Researcher: The target is a mycothiol-dependent maleylpyruvate isomerase metal-binding domain-containing protein from a Sphaerobacteraceae bacterium, and the design is a 79-residue minibinder.

Target: MSQHIILPDDVRRAGQICIETLSPARDMNWQRNAAGLDWSCRFTLDHIVGAVTAYAGDLAVRRVEQVEVLRKANAEQSINELLQQVEVASAVLADVCAAAPDDARGYHPSGPADWSGFAAMGCTEILIHTDDICWAFRIEFNVEPELCRRILDRLFPWAPQEGNPWQIMRWATGRGYLEGYESIGPDWEWHSRPLAEWNHGEDHPK

Starting design: SELEAYYLADKVLEENGFDPMEDAGAENDGEVEPATKDNPIAIYKFIQVKGDKSLVVIIEKDVKSDEDDAKVLSVELLN

How does it sit?

Modeller: Every structure and outcome here is computed, not measured. The binder's first helix lies against target Trp135 and Arg138, with binder Asp10 forming a salt bridge to that arginine. The following loop runs past target Asn29, Arg32 and Asn33. Binder loop residues 34 to 37, 63 and 64 meet the target loop spanning Tyr177 to Ser183.

Researcher: The first round changes the binder by Tyr7→Lys + Gln48→Phe + Leu77→Lys. Tyr7 rests on target Arg138 and hydrogen-bonds to its backbone; the others have no lasting contact. Would this help or hurt?

Modeller: Neither, really, by prediction, so the start remains the parent sequence. Lys7 only grazes Arg138, while binder Glu2 gains a salt bridge to target Arg170 and binder Asp29 a backbone hydrogen bond to target Gly36. Gains may offset losses.

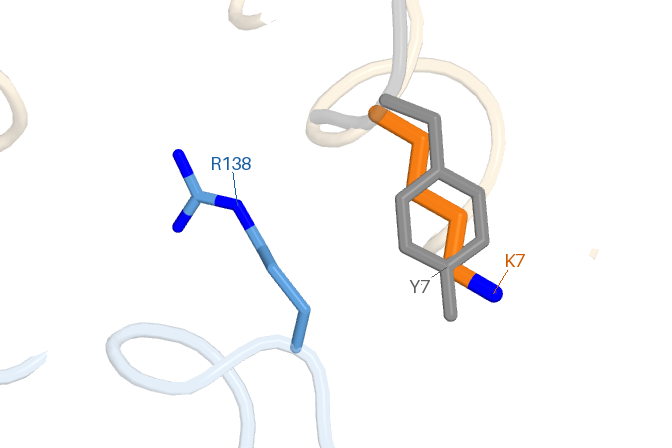
Tyr7→Lys beside target Arg138, with the old side chain gray, the new one orange and target residues blue. Dashes in these pictures mark polar contacts in a single prediction; the description keeps to bonds found in a majority of the models.

Researcher: Take Leu3→Met + Asn28→Asp + Asp29→Asn. Leu3 touches target Trp135, Arg138 and Glu140, Asn28 hydrogen-bonds to target Asp38, and Asp29 skims target Arg32, Ala35 and Gly36. Describe how this variant binds.

Modeller: It is predicted to bind more tightly and becomes the parent sequence. Met3 keeps Trp135 and Arg138, binder Asn29 brushes Gly36, and Asp28 sits near the like charge of Asp38. These contacts don't explain the gain.

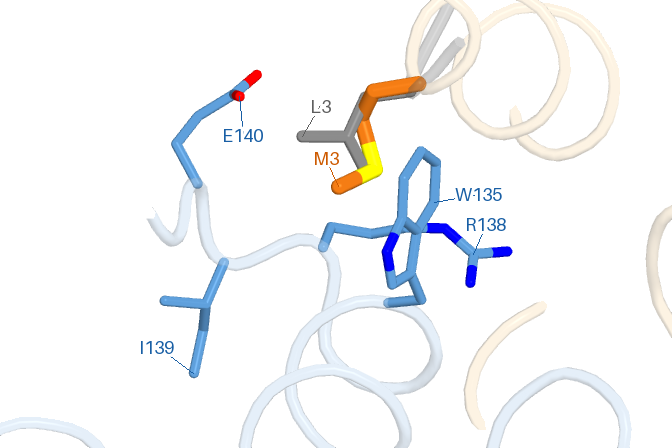
Leu3→Met with target Trp135, Arg138, Ile139 and Glu140.

Researcher: Glu22 lightly touches target Asn29 and Arg32, Asp28 neighbours target Asp38, and Thr36 grazes target Tyr177 and Glu182. Does binding rise after Glu22→His + Asp28→Leu + Thr36→Met?

Modeller: No, predicted binding stays flat, and the parent stands. All the new side chains make only glancing contact. Removing the like-charge pair brings no net gain, so it may cost little.

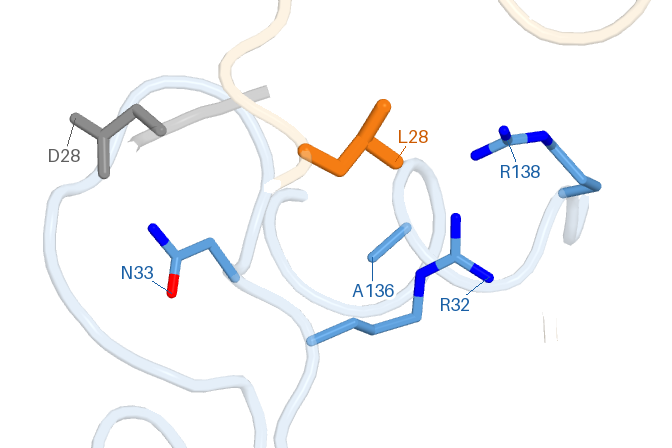
Asp28→Leu, with the old binder overlaid on the new pose, near target Arg32 and Asn33.

Researcher: Glu2 lies on target Trp135, Met3 on Trp135 and Arg138, and Lys37 on target Gly180 and Glu182. Will Glu2→Phe + Met3→Pro + Lys37→Met let the binder engage more strongly?

Modeller: No, far less strongly in the prediction, with no reliable placement. Proline could disturb the helix and give up methionine's contacts, though the changes can't be separated.

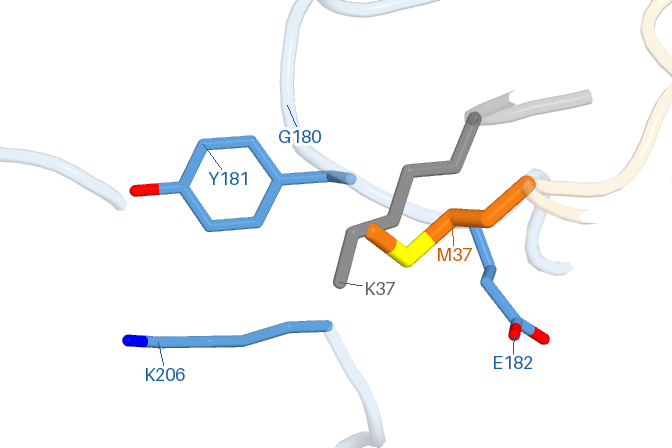
Lys37→Met by target Gly180, Tyr181 and Glu182.

Researcher: Would Glu2→Leu + Tyr6→Phe + Asp10→Arg help or hurt? Glu2 and Tyr6 share target Trp135, while Tyr6 and Asp10 share target Arg138.

Modeller: It is predicted to hurt badly, leaving the binder's position uncertain. Arg10 would replace an attraction to Arg138 with repulsion, a plausible contributor.

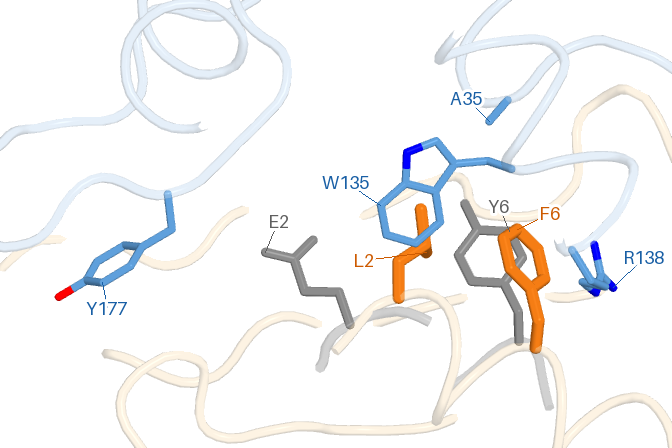
Tyr6→Phe and Glu2→Leu, overlaid on the parent's pose, with target Trp135 and Arg138.

Researcher: Describe binding with Glu2→Asp + Asp10→Pro + Lys64→Ile. Besides the helix contacts of Glu2 and Asp10, this involves Lys64, which lies against target Tyr177 and pairs with target Glu179.

Modeller: Modelled binding is much weaker, with no dependable arrangement. The changes remove the charges that pair with Arg138 and Glu179 and put proline inside a helix; any of that could matter.

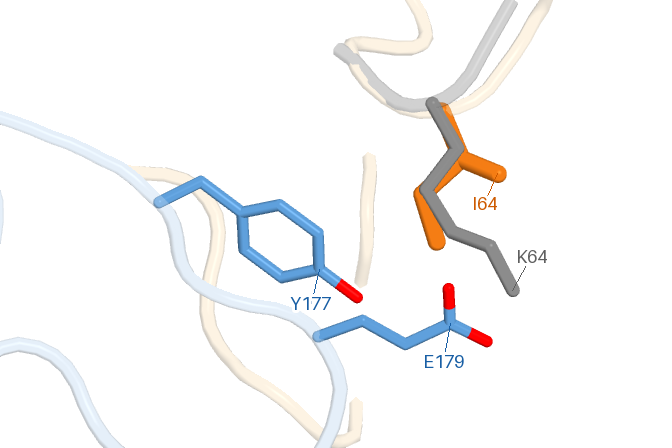
Lys64→Ile, overlaid on the parent's pose, with target Tyr177 and Glu179.

Researcher: Does binding rise after Tyr6→Asn + Asp10→Glu + Thr36→Ser? Tyr6 covers target Trp135 and Arg138, Asp10 pairs with that arginine, and Thr36 is marginal.

Modeller: No, it is expected to fall steeply, and no clear pose emerges. Asparagine lacks the ring's broad surface, and glutamate keeps the charge but may reach too far.

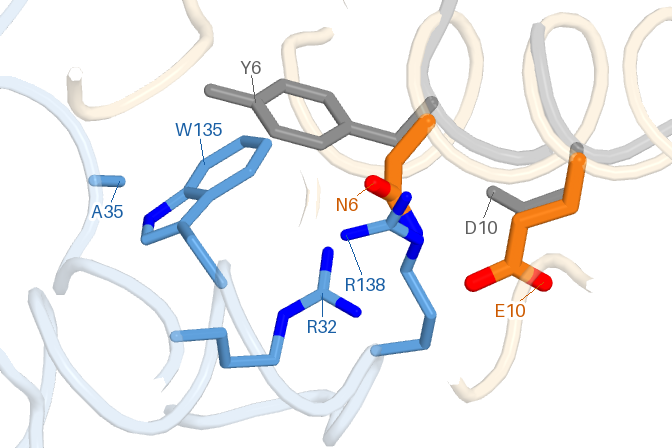
Tyr6→Asn and Asp10→Glu, overlaid on the parent's pose, with target Trp135 and Arg138.

Researcher: Met3 sits on target Trp135 and Arg138, and Asp28 beside target Asp38. Will Met3→Gly + Asp28→Val strengthen engagement?

Modeller: No, the prediction is far weaker, and the docking is unresolved. Since leucine was tolerated at 28, I suspect Gly3, which has no side chain to bury and favors helices poorly. Valine isn't cleared, though.

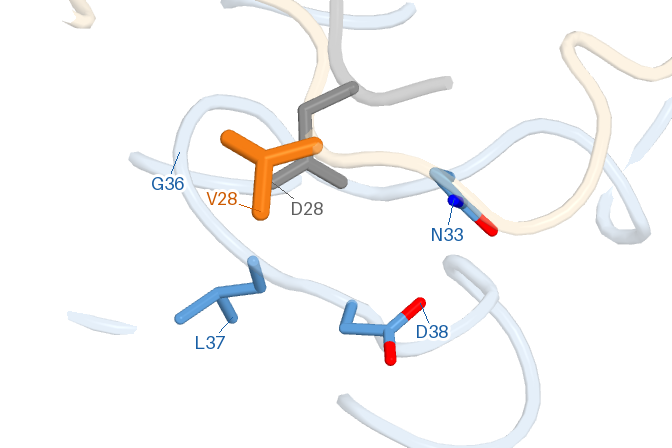
Asp28→Val with target Asn33, Gly36, Leu37 and Asp38.

Researcher: Would Asp28→Glu + Thr36→Ser help or hurt? Asp28 still faces target Asp38, and Thr36 skims target Tyr177 and Glu182.

Modeller: Neither, as modelled, so the parent is kept. Glu28 reaches target Gly36, Leu37 and Asp38, and Ser36 stays peripheral. That suggests the earlier loss involving Ser36 came from Asn6, Glu10 or both.

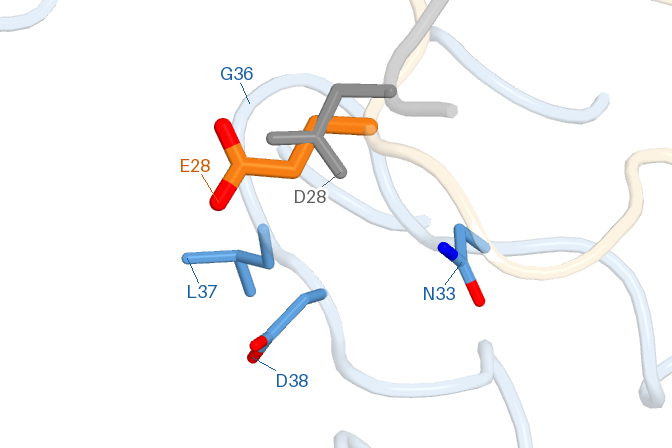
Asp28→Glu alongside target Gly36, Leu37 and Asp38.

Researcher: Describe the Tyr6→Leu + Met21→Tyr variant. Tyr6 rests on target Trp135 and Arg138. Met21 contacts target Arg32 and Arg138, and its backbone hydrogen-bonds to target Asn29 and Arg32.

Modeller: It is predicted to bind more weakly. Leu6 keeps both partners, but Tyr21 trades methionine's contacts for target Met28. A rigid ring may fit here less well than a flexible chain, though Leu6 could contribute.

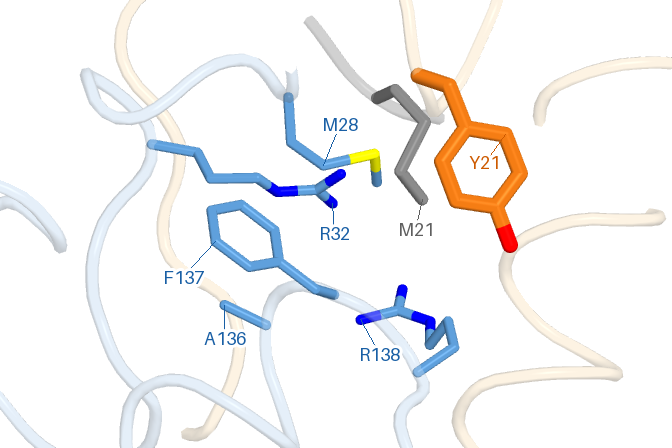
Met21→Tyr among target Met28, Arg32, Phe137 and Arg138.

Researcher: Does binding rise after Glu2→Arg + Tyr6→Phe + Asp28→Glu? Glu2 and Tyr6 both touch target Trp135, Tyr6 also meets Arg138, and Asp28 is near target Asp38.

Modeller: No, computed binding drops sharply, without a trustworthy pose. Glu28 was tolerated before, which points to the helix: Arg2 adds positive charge near target arginines, and Phe6 loses a hydroxyl.

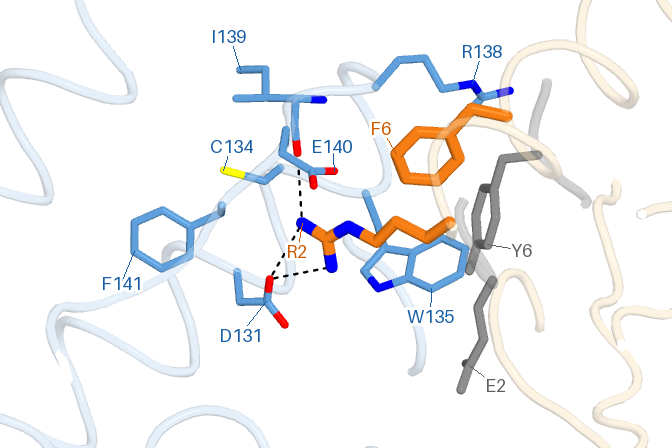
Glu2→Arg and Tyr6→Phe with target Trp135, Arg138 and Glu140.

Researcher: Asp10 and Met21 both contact target Arg138, and Met21 also holds target Asn29 and Arg32. Will Asp10→Gln + Met21→Trp engage the target more strongly?

Modeller: No, much less strongly by prediction, and the binder finds no settled position. Neutral glutamine cannot form the salt bridge, and tryptophan may be too bulky.

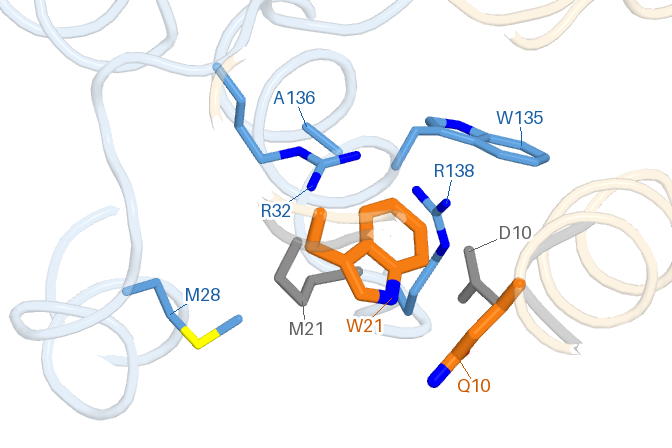
Met21→Trp and Asp10→Gln, overlaid on the parent's pose, with target Met28, Arg32 and Arg138.

Researcher: Would Ala24→Val + Lys37→Gly help or hurt? Ala24 has no regular partner, and Lys37 leans on target Gly180 and Glu182.

Modeller: It is predicted to help, giving a new parent sequence. Gly37's backbone hydrogen-bonds to target Tyr177 and to the backbones of Gly180 and Tyr181. Binder Thr36 now bonds to the backbone of target Ser183, while Val24 brushes target Asn29 and Gln31. Glycine probably lets the loops come closer, although Val24 may share the credit.

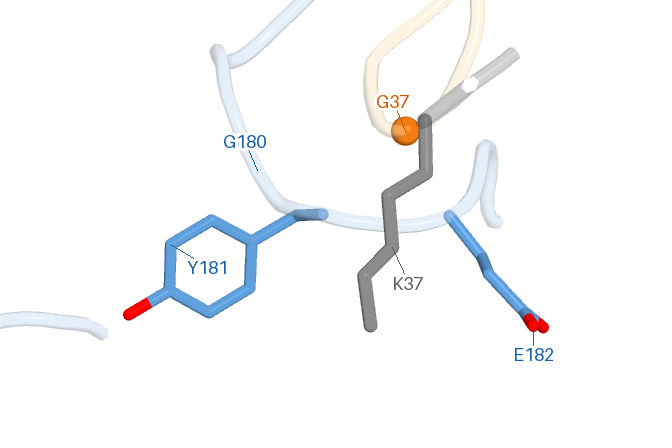
Lys37→Gly with target Gly180, Tyr181 and Glu182.

Researcher: Describe binding with Ser1→Met + Met21→Gln. Ser1 grazes target Glu140, and Met21 now nestles against target Met28 and Arg138.

Modeller: It is expected to be far weaker. Met1 gains contact with Glu140, but Gln21 only skims its neighbours, and binder Gly37 loses its bond to target Gly180. A polar amide probably substitutes poorly for methionine's nonpolar surface.

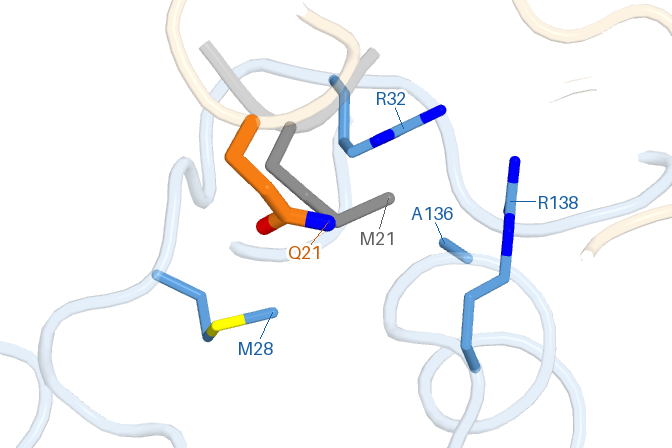
Met21→Gln with target Met28, Arg32, Ala136 and Arg138.

Researcher: Does binding rise after Ser1→Trp + Asp10→Ser? Ser1 is at the edge of target Glu140, and Asp10 pairs with target Arg138.

Modeller: No, it falls heavily in the prediction, with no credible placement. Serine is short and uncharged, so the missing salt bridge is the likelier cause.

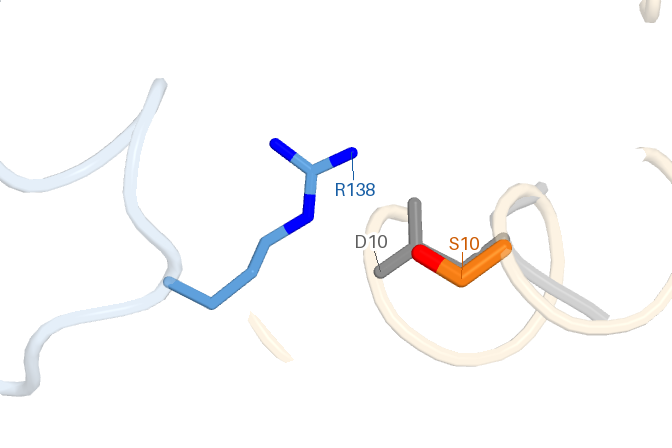
Asp10→Ser, overlaid on the parent's pose, with target Arg138.

Researcher: Glu2 touches target Trp135, Glu27 grazes target Asn33, and Gly37 bonds to target Tyr177, Gly180 and Tyr181. Will Glu2→Phe + Glu27→Gln + Gly37→Asp strengthen engagement?

Modeller: No, predicted engagement is far weaker. Phe2 keeps Trp135 and Gln27 loses contact. Asp37 bonds to Tyr177 and Gly180, but the backbone pairing disappears, along with binder Thr36's bond to target Ser183. A side chain at 37 may hold the loops apart.

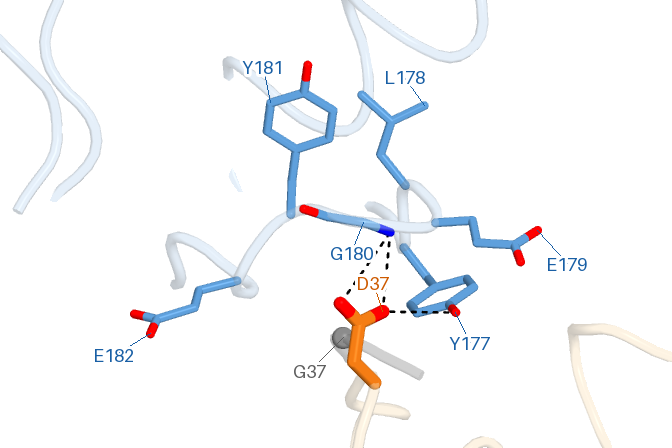
Gly37→Asp against the target loop from Tyr177 to Glu182.

Researcher: Would Asp10→Trp + Gln48→Lys help or hurt? Asp10 pairs with target Arg138, and Gln48 just reaches target Arg32.

Modeller: It is modelled to hurt greatly, and the pose is indeterminate. Tryptophan puts bulk where the salt bridge was, and Lys48 might repel Arg32.

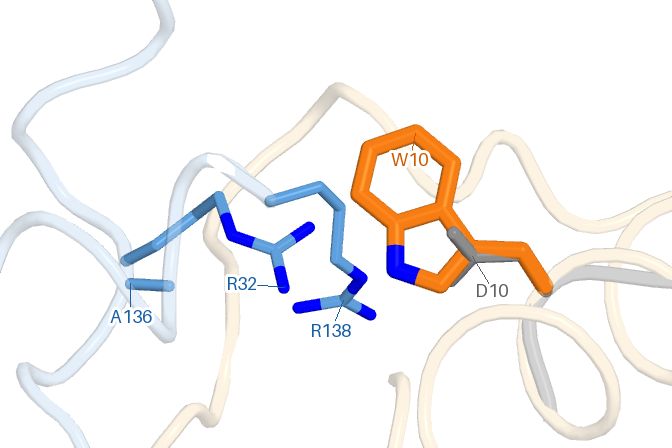
Asp10→Trp, overlaid on the parent's pose, with target Arg32, Ala136 and Arg138.

Researcher: Describe the Tyr7→Lys + Leu13→Ala + Leu77→Lys variant. Tyr7 rests on target Arg138, and neither leucine has a steady target partner.

Modeller: It is predicted to bind more tightly and is carried forward. Lys7 skims target Arg138 and Glu140, while Ala13 and Lys77 stay off the interface. Binder Glu2 pairs with target Arg170, and binder Met21 bonds to target Asn29. That salt bridge also appeared in weaker variants, and both lysines in a neutral one, so the cause is unclear.

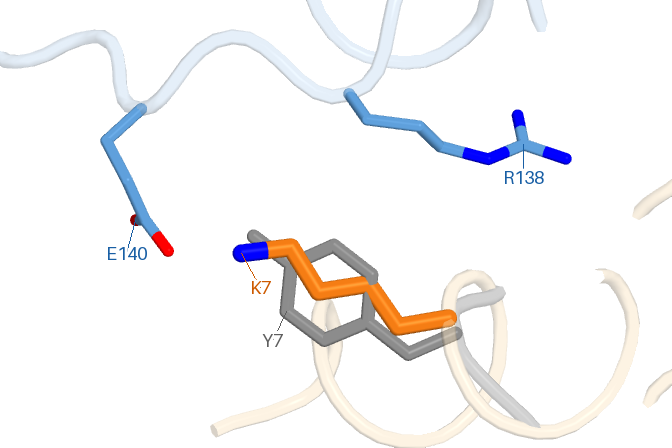
Tyr7→Lys with target Arg138 and Glu140.

Researcher: Which design is best overall?

Modeller: That last one, predicted to bind far better than the start, with a confidently modelled interface. It carries Leu3→Met + Tyr7→Lys + Leu13→Ala + Ala24→Val + Asn28→Asp + Asp29→Asn + Lys37→Gly + Leu77→Lys.

Final design: SEMEAYKLADKVAEENGFDPMEDVGAEDNGEVEPATGDNPIAIYKFIQVKGDKSLVVIIEKDVKSDEDDAKVLSVEKLN

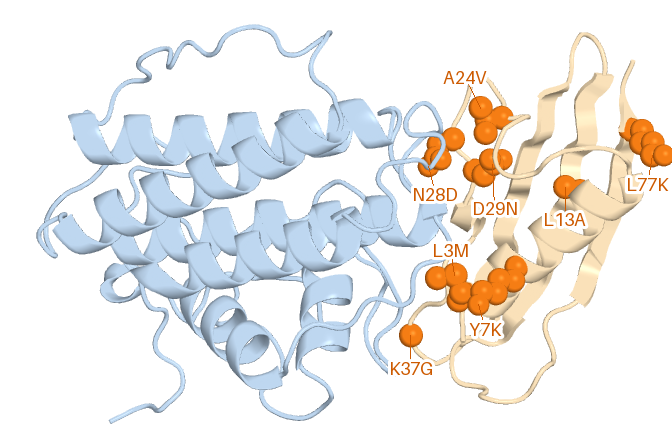
The final complex, with the target pale blue, the binder pale orange and side chains that differ from the start as orange spheres.

Researcher: What does this target want from a binder?

Modeller: The predictions favor an intact helix over target Trp135 and Arg138, with Glu2, methionine or leucine at 3, Tyr6 and Asp10. Every variant replacing Glu2, Tyr6 or Asp10 fared worse, though always with other changes present. They also favor flexible, nonpolar Met21 against target Met28, Arg32 and Phe137.

At the target's Tyr177 to Ser183 loop, they favor Gly37 for backbone pairing, supported by Thr36 against Ser183, Val63 against Tyr177 and Lys64 against Glu179. Binder positions 7 and 28 appear more forgiving. They argue against proline or glycine at the helix contacts, losing the aspartate at 10, aromatic or polar replacements at 21, and restoring a side chain at 37.